The target is a STAS/SEC14 domain-containing protein from Pontibacter.

Target sequence: MNVYKSVSLEVSTGESHRRLLLRCRAKLNSIEFREGVVEALQHAEAHQIKQWLLDLREIGELDEEEEEWLQRYLFPCLMSKLGTGNYVAMVLSNRCYRNMEEQSGSFGLESYNEMVIIKVFCHLVDAESWLDGKEASQAS

Starting minibinder: MSFEEKIEEVLKLLFELGRTVFFIWKVARALKKSSDETAEKVLEVLRKEKEEPTKTFEELDEEVREILRS

A model of the two together, with the target as the first chain:
């Protein structure tokens, strides 16, 4: 199901309709990204969706402005509106993943926060497998 | 404890204190451009908060940002 679509960002639900898929395109537009995330959050709240997959492979990684915006806006909204058990898988390009691993070590690859758990990958299949494992434990 | 070891310990403490990967990345980038003295100040603040929690996430994060700016 398409939730938001623009030149630089596509937001849809996964096959199970229990995961938000955000696919960023080359030349990511900040306004479109933030609009798409807001639409995704509204959809997540309405349908109690707690899994997010950010496919950043085409752009490599988010720039710091969008990282800061997610931290200051999206994550507090997830905690406030959806409570615990929010999972965010971020898939970087291989190069950007290796750079991040070198800069921050293992502590920068996964959050230790029960409210919003973020994990970083360089392969889409691994991110999907991780979320699939959390989906099984989240079934209620 | 070497400068690099101090940086690693800061990042570990931030992880244990439940900070997001984005904040950890921001601190890592800033510490690599800083000094041993700056890393020591951040380490002291985080160790104290871990032992005796007194601050909100926002208060602690702003204190760390202030040290990194100086």
């Amino acid at each position: 199901m398409n939730v938001y679509k623009s030149v630089s960002l596509e937001v849809s639900t996964g096959e199970s309709h229990r995961r938000l898929l955000l696919r960023c395109r080359a030349k990511l537009n900040s306004i479109e990204f933030r609009e798409g995330v807001v639409e995704a959050l509204q959809h997540a709240e309405a349908h109690q969706i707690k899994q997010w997959l950010l496919d950043l492979r085409e752009i490599g990684e988010l720039d710091e402005e969008e990282e800061e915006w997610l931290q200051r806006y999206l994550f507090p909204c997830l905690m406030s509106k959806l409570g615990t058990g929010n999972y965010v898988a971020m898939v970087l390009s291989n190069r950007c993943y290796r750079n991040m691993e070198e800069q921050s070590g293992s502590f920068g690859l996964e959050s230790y926060n029960e409210m919003v758990i973020i994990k970083v990958f360089c392969h889409l299949v691994d991110a999907e497998s991780w979320l699939d494992g959390k989906e099984a434990s989240q079934a209620s | 404890m070497s400068f690099e070891e101090k940086i690693e310990e800061v990042l570990k403490l931030l992880f244990e204190l439940g900070r997001t990967v984005f904040f950890i990345w921001k601190v890592a980038r800033a510490l690599k451009k800083s000094s041993d003295e700056t890393a020591e100040k951040v380490l002291e603040v985080l160790r104290k908060e871990k032992e005796e929690p007194t601050k909100t996430f926002e208060e602690l994060d702003e204190e760390v940002r202030e040290i990194l700016r100086s």

Every structure and binding outcome here came from a computed prediction, not a measurement.

The first design carried Arg19Phe, in the loop between the binder's first two helices, where Arg19 only grazed the target's Ser111. For this variant, the predicted binding affinity improved. Phe19 stayed just as marginal to Ser111, but elsewhere the binder's Arg65 gained a salt bridge with target Glu68. The benefit may have been indirect, since the local contacts did not explain it. This design became the parent sequence, the one subsequent mutations were built on and compared with.

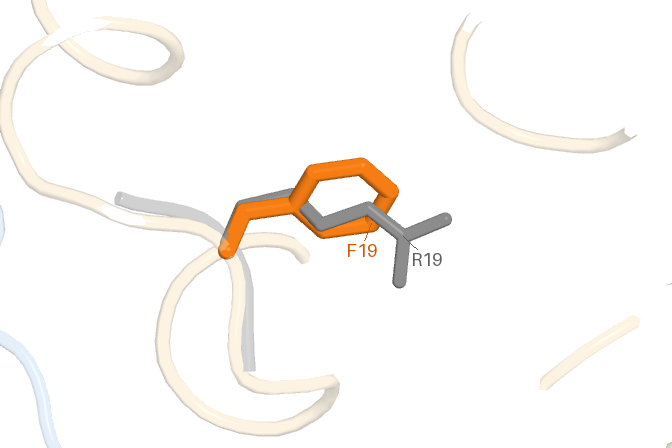
Arg19Phe is shown with the old side chain in gray and the new one in orange; target residues are blue in close-ups, though none is near enough to appear here. These views use one predicted model apiece and draw its polar contacts as dashes; the description keeps to bonds found in a majority of the models.

Thr20Leu changed the neighboring loop residue, which hydrogen-bonded to target Gln71 and rested against Phe75 and Ile118. The variant's engagement with the target likely faded. Its bound position could not be modelled reliably, but leucine has no hydroxyl, so giving up the Gln71 bond was a plausible cost. The parent sequence kept Thr20.

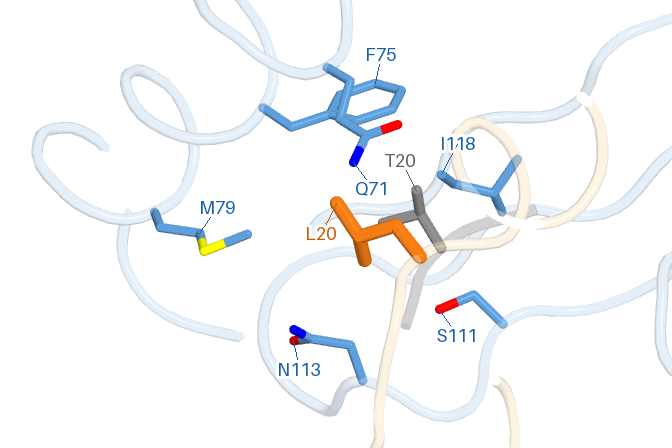
Thr20Leu is shown with target residues including Gln71, Phe75 and Ile118.

Phe23Asn was evaluated in binder helix 2, where Phe23 made only glancing contact with target Gln71. This binder was predicted to bind far more weakly than the parent sequence. No dependable model of the complex emerged, and so slight a contact could hardly explain the loss. Perhaps the ring supported the binder's own fold, a job poorly suited to a small, polar residue with little taste for helices.

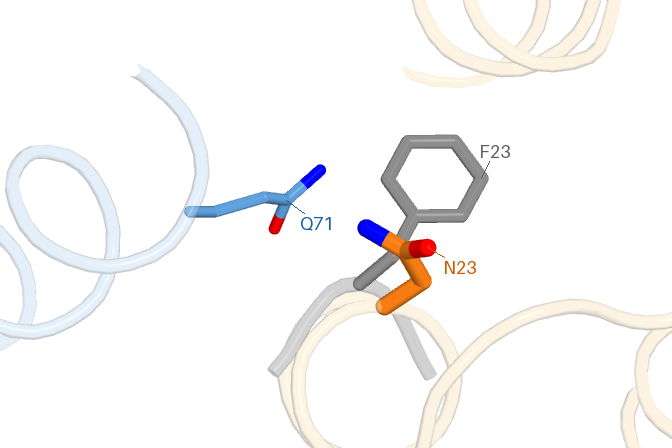
Phe23Asn appears beside target Gln71.

Phe15Leu replaced a ring in binder helix 1 that lay against the target's Phe107 and Tyr112. Computationally, this binder compared very unfavorably with the parent sequence. Its placement on the target was uncertain. Leucine is still hydrophobic, so the result suggested that a flat ring mattered more than greasiness beside these aromatic residues.

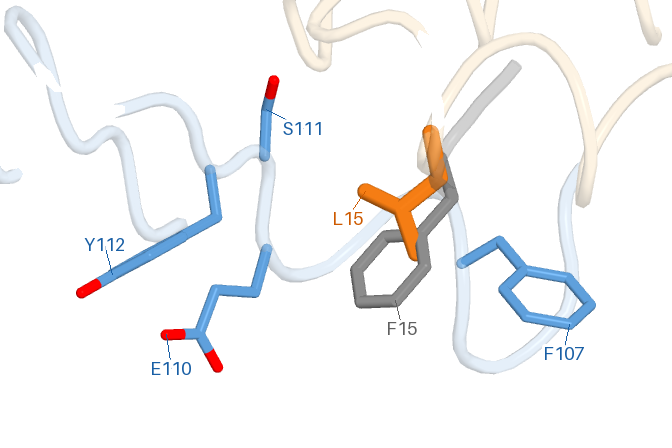
Phe15Leu is drawn with target Phe107, Glu110, Ser111 and Tyr112.

Phe15His exchanged that same ring, next to target Phe107 and Tyr112, for an imidazole. What it did, basically, was boost predicted binding. His15 still leaned on Phe107 and, in place of the Tyr112 contact, hydrogen-bonded to the backbone of target Glu110. Histidine probably suited the site by pairing a flat face with a polar edge. Meanwhile, the binder's Thr20 lost its hydrogen bond to target Gln71. His15 joined Phe19 in the parent sequence.

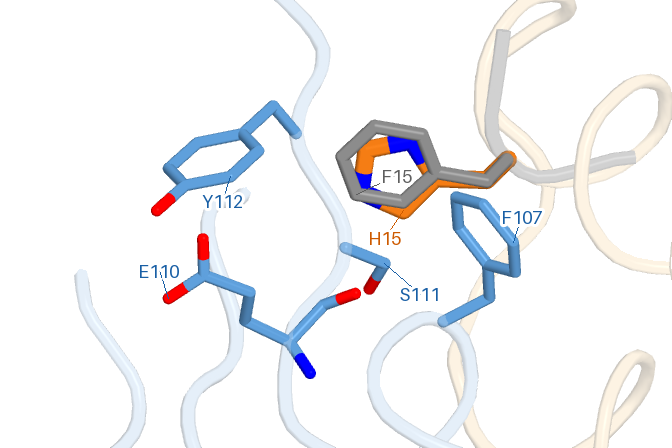
Phe15His is shown among target Phe107, Glu110, Ser111 and Tyr112.

Phe22Trp enlarged a binder helix 2 residue nestled among the target's Glu67, Leu70, Gln71, Met90 and Ile118. The sequence containing it was predicted to bind with about unchanged tightness. Trp22 touched the same residues, so the pocket apparently accepted a larger aromatic without rewarding it. Phe22 stayed.

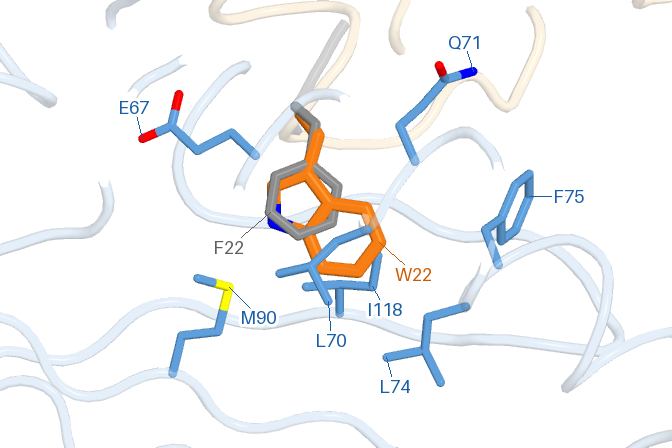
Phe22Trp is shown with target residues including Glu67, Leu70, Gln71, Met90 and Ile118.

Lys12Met altered a side chain in binder helix 1 that ran along target Phe107. For this variant, the computed affinity held roughly steady. Met12 made the same contact, suggesting that the target's ring needed only a stretch of nonpolar chain, which either residue could supply. The mutation was not carried forward.

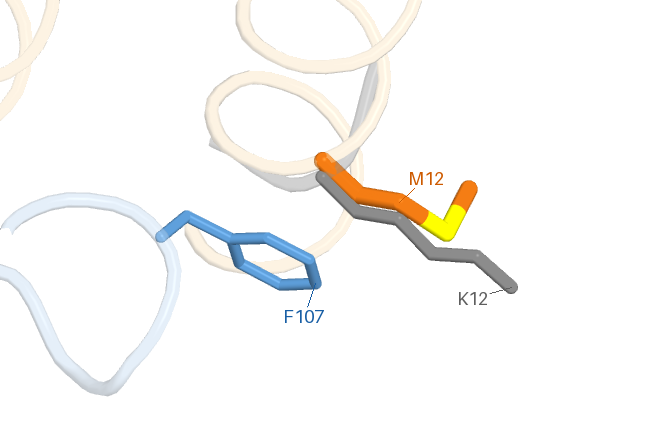
Lys12Met appears next to target Phe107.

Val21Gln came at the start of binder helix 2, where valine fitted against target Glu110, Ser111 and Ile118 and made a backbone hydrogen bond to Ser111. The variant's predicted engagement with the target faded sharply. There was no trustworthy bound structure to inspect. A longer, polar side chain probably fitted badly into a space that a compact hydrophobic one had filled, and Val21 was retained.

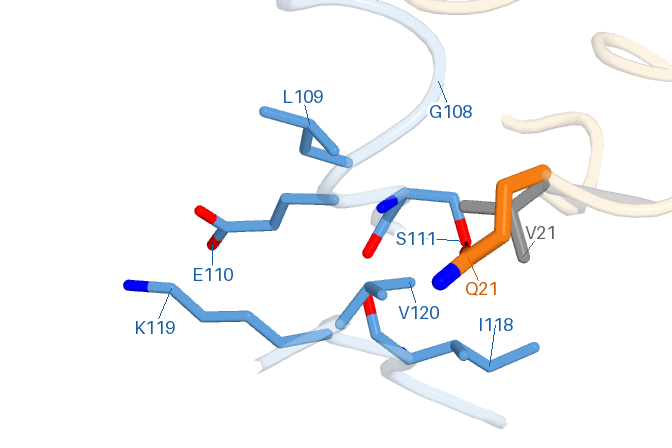
Val21Gln is drawn with nearby target residues, including Glu110, Ser111, Ile118 and Val120.

Phe22Tyr added a hydroxyl to the binder ring enclosed by target Glu67, Leu70, Gln71, Met90 and Ile118. On evaluation, this binder was expected to bind much more weakly than the parent sequence, and it could not be placed with confidence. Because the bulkier tryptophan had been tolerated, size alone was an unlikely cause. More probably, the hydroxyl was costly to bury in a largely nonpolar pocket.

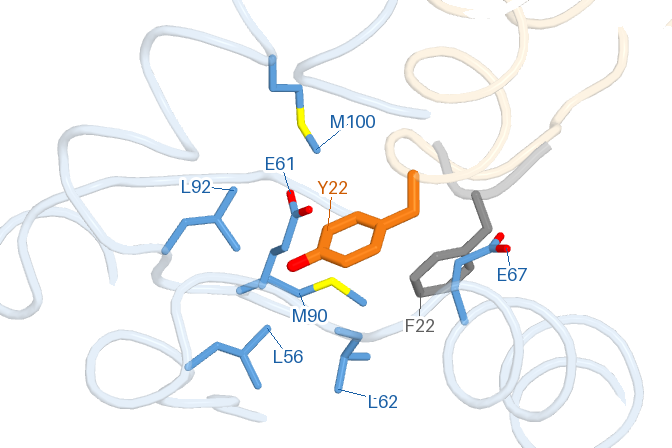
Phe22Tyr is shown with target residues including Leu62, Glu67, Met90 and Met100.

Thr20Glu put a negative charge in the binder's loop, where threonine now touched only target Ile118. Computationally, the binder carrying it bound unfavorably compared with the parent sequence. Glu20 reached target Phe75 as well as Ile118, while the binder's Trp25 lost contact with target Met90. The extra reach probably did not repay the cost of holding a carboxylate against hydrophobic side chains.

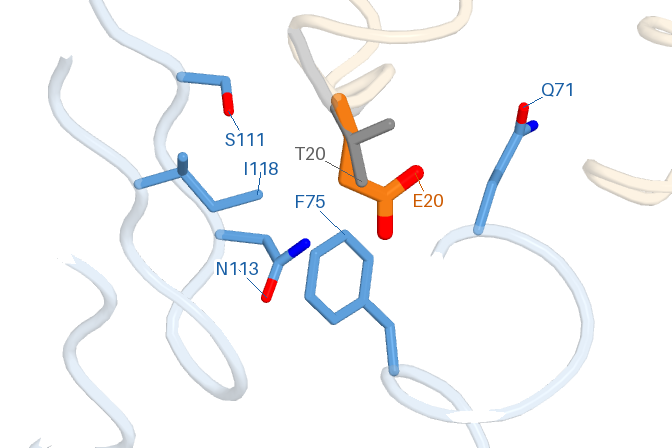
Thr20Glu is drawn with target Gln71, Phe75, Ser111, Asn113 and Ile118.

Asp61Trp replaced a residue in binder helix 4 that hydrogen-bonded to target Gln71. Its effect was to reduce predicted binding. Trp61 merely brushed target Glu68 and Arg72. The binder's Thr20 regained its bond to Gln71 and settled against it, while Phe22 lost touch with that residue. A large aromatic seemed a poor substitute for an acid along this polar, charged stretch of the target, and Asp61 stayed.

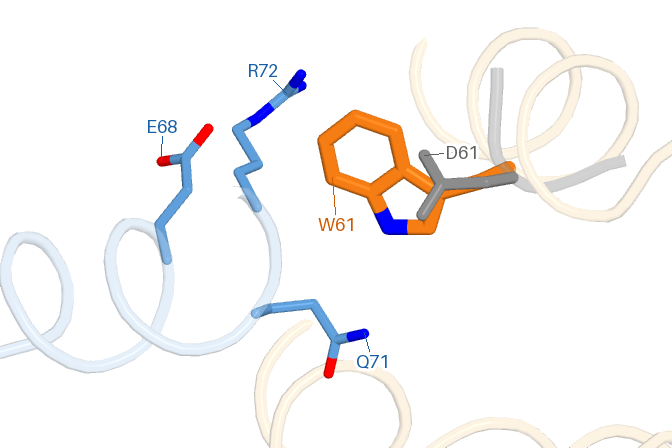
Asp61Trp appears with target Glu68, Gln71 and Arg72.

Trp25Leu shrank a binder helix 2 residue that contacted target Glu67, Met90, Met100, Gly108 and Val120 and hydrogen-bonded to the Gly108 backbone. The sequence containing it bound far more loosely in the prediction. Leu25 held on to Met100 alone, and new contacts from binder Thr20 to target Gln71 and from binder Val21 to target Leu109 did not compensate. Tryptophan likely served as an anchor, since its indole can both fill a broad hydrophobic hollow and donate a hydrogen bond.

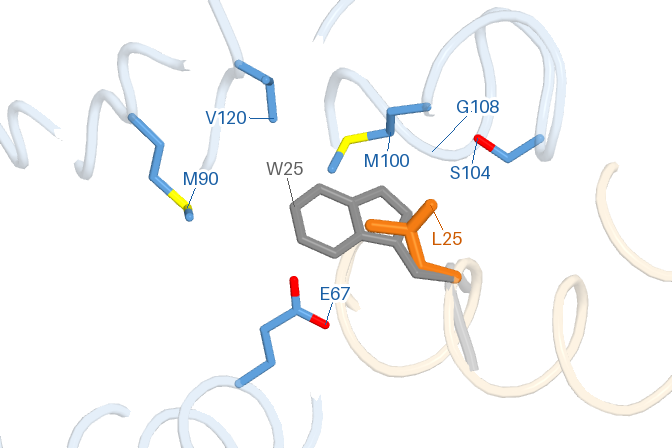
Trp25Leu is shown among target Glu67, Met90, Met100, Ser104, Gly108 and Val120.

Phe23Leu returned to a binder position whose link to the target in this parent sequence was a backbone hydrogen bond to Gln71. For this variant, the predicted affinity declined. Leu23 only skimmed Gln71, which bonded to the binder's Thr20 instead. The penalty was milder than asparagine's had been on the earlier parent sequence, consistent with leucine partly replacing a hydrophobic support for the helix.

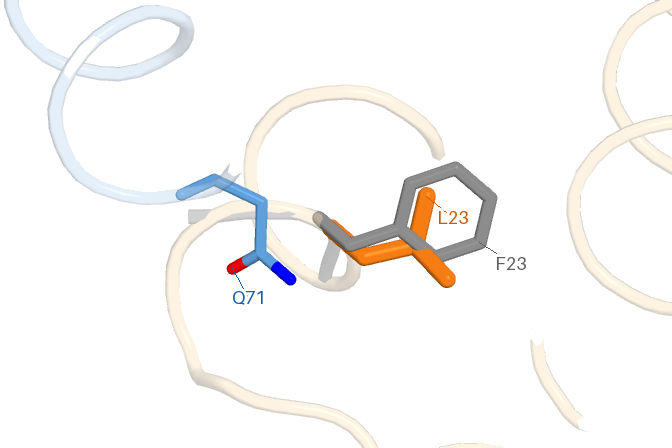
Phe23Leu is drawn beside target Gln71.

Val21Pro changed the binder valine that sat against target Glu110, Ser111 and Ile118 and bonded through its backbone to Ser111. The variant's engagement with the target likely fell steeply. Pro21 touched target Ile118 and Val120, but the Ser111 bond was gone, as might be expected of a residue with no backbone NH. Although binder Thr20 gained hydrogen bonds to target Glu67 and Gln71, binder Phe22 came away from target Leu70 and Gln71, and binder Trp25 from Glu67. Proline seemed to have unsettled the seating of helix 2.

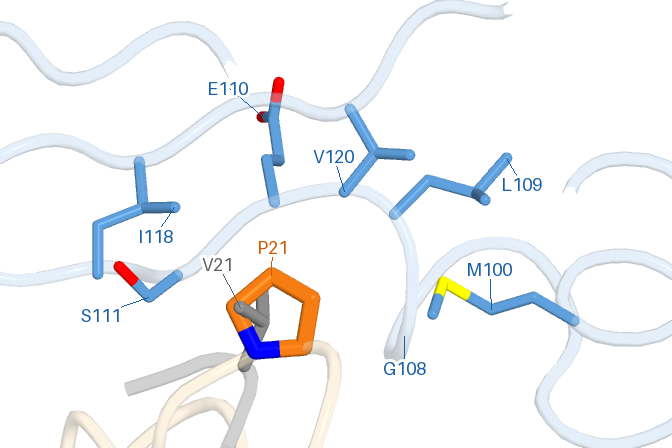
Val21Pro is shown with target residues including Glu110, Ser111, Ile118 and Val120.

Lys32Gln was evaluated farther along binder helix 2, where lysine lay against target Gln103. This binder was predicted to bind about as strongly as the parent sequence. Gln32 kept the contact and added a hydrogen bond to the Gln103 backbone. Such a bond may be worth little at the rim of an interface, where water competes for it. Lys32 was kept.

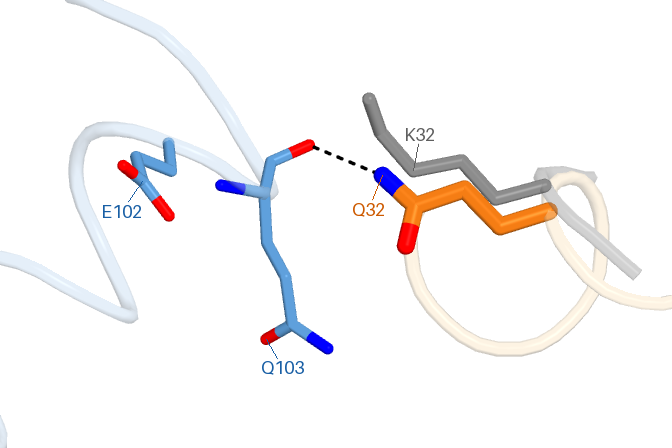
Lys32Gln appears with target Glu102 and Gln103.

Thr20Leu was tried on the His15 parent sequence, in which the binder's Thr20 contacted only target Ile118. Computationally, this binder bound favorably compared with the parent sequence. Leu20 covered both Phe75 and Ile118 of the target, as glutamate had, but with a nonpolar side chain to match them.

The same mutation had lowered predicted binding earlier, and the two backgrounds differed only by Phe15His. With Phe15, replacing threonine meant sacrificing a hydrogen bond to target Gln71. With His15, that bond was already absent, so leucine probably added hydrophobic contact at little cost. Leu20 entered the parent sequence.

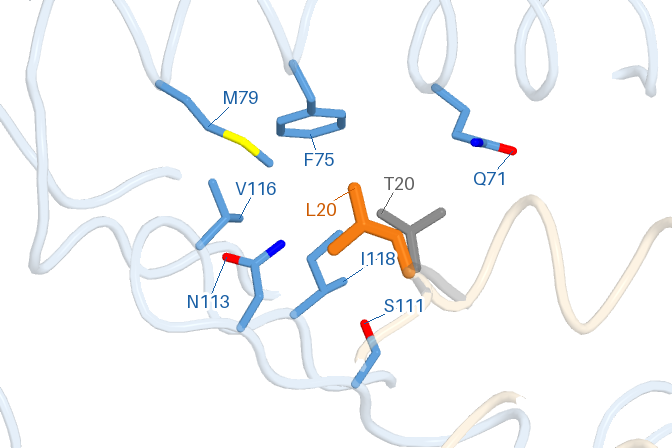
Thr20Leu is drawn with target residues including Gln71, Phe75, Val116 and Ile118.

Asp61Glu lengthened the binder acid that hydrogen-bonded to target Gln71 and, by now, formed a salt bridge with target Arg72. What it did was raise predicted binding. Glu61 kept the Gln71 bond but not the salt bridge. Elsewhere, binder Lys32 gained a hydrogen bond to the backbone of target Gln103, and binder Val21 lost contact with target Gly108. These trades did not clearly explain the gain, though a longer acid may have reached Gln71 with less strain. Glu61 was carried forward.

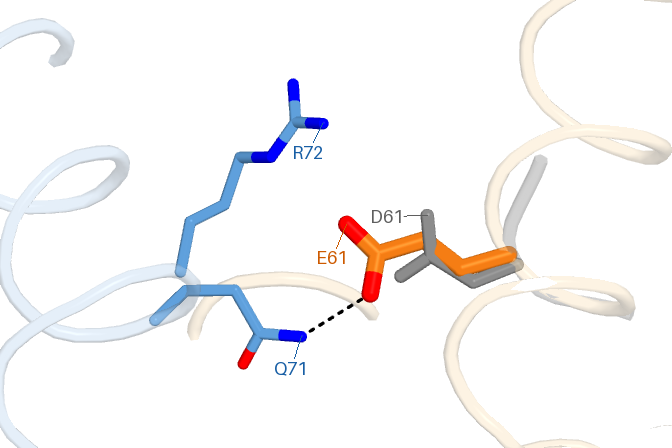
Asp61Glu is shown with target Gln71 and Arg72.

Phe23Lys placed a positive charge where the binder's phenylalanine scarcely met target Gln71. The sequence containing it was predicted to bind much more loosely. Lys23 made fuller contact with Gln71, but the binder's Phe22, Trp25 and Arg29 lost their packing against target Ile118, Met90 and Glu64, respectively. Together with the asparagine and leucine results, this suggested that a bulky hydrophobic residue here helped hold helix 2 in position.

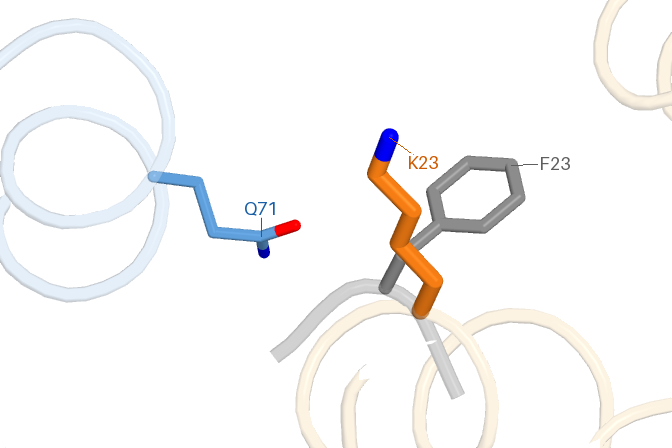
Phe23Lys appears next to target Gln71.

Ala30Val altered a binder helix 2 residue with no consistent target contact. For this variant, the predicted affinity held about steady. Val30 made no lasting contact either, and a new hydrogen bond from binder Lys32 to the backbone of target Glu102 brought no evident benefit. The position probably lay outside the binding face, and Ala30 stayed.

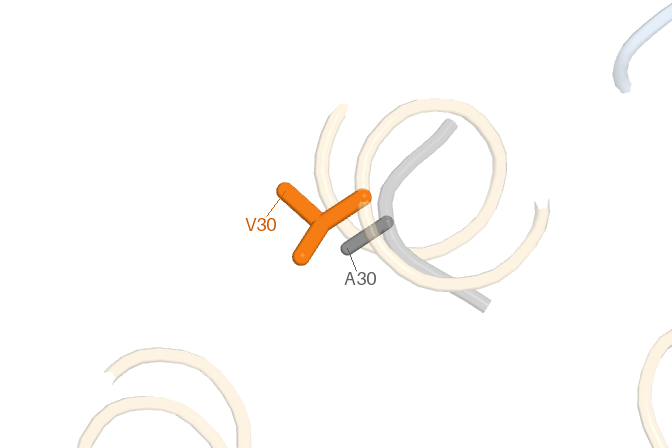
Ala30Val is shown with no target residue close enough to draw.

The best design overall was Phe15His + Arg19Phe + Thr20Leu + Asp61Glu. It was predicted to bind far better than the starting minibinder, and its interface was modelled with confidence.

Final sequence: MSFEEKIEEVLKLLHELGFLVFFIWKVARALKKSSDETAEKVLEVLRKEKEEPTKTFEELEEEVREILRS

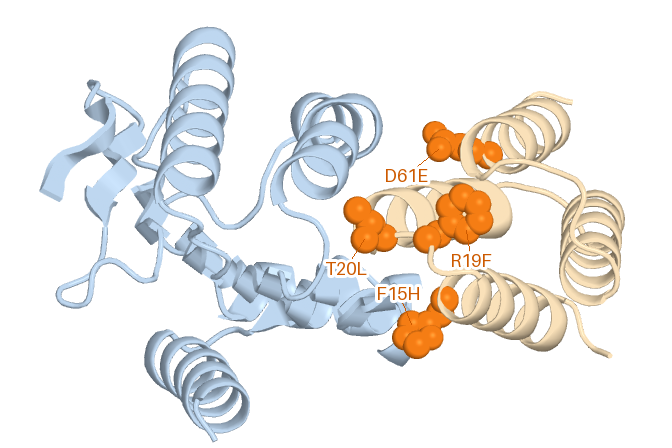
The whole final complex is shown with the target in pale blue, the binder in pale orange and the side chains that differ from the start as orange spheres.

Taken together, the predictions favored an interface built around binder helix 2. Its core was a compact Val21 with a backbone free to bond to target Ser111, phenylalanine or tryptophan at 22 in the target's Leu70, Met90 and Ile118 pocket, and Trp25 spanning target Met90, Met100 and Val120 while bonding to the Gly108 backbone. Phenylalanine was preferred at binder positions 19 and 23 despite little direct contact. Histidine did best at 15, against target Phe107 and the Glu110 backbone, and with it in place, leucine at 20 suited target Phe75 and Ile118.

Around that core, the predictions favored glutamate at binder position 61, facing target Gln71. The final model also had salt bridges from binder Arg29 to target Glu64 and Glu67, from binder Glu62 to target Arg72, and from binder Arg65 to target Glu68, although no mutation tested them directly. The substitutions tried at binder positions 12, 30 and 32 made little difference.

The predictions argued against losing the binder's ring at 15, a negative charge at 20, glutamine or proline at 21, a hydroxyl on the ring at 22, nonaromatic and especially polar residues at 23, shrinking 25 to leucine, and a bulky aromatic at 61.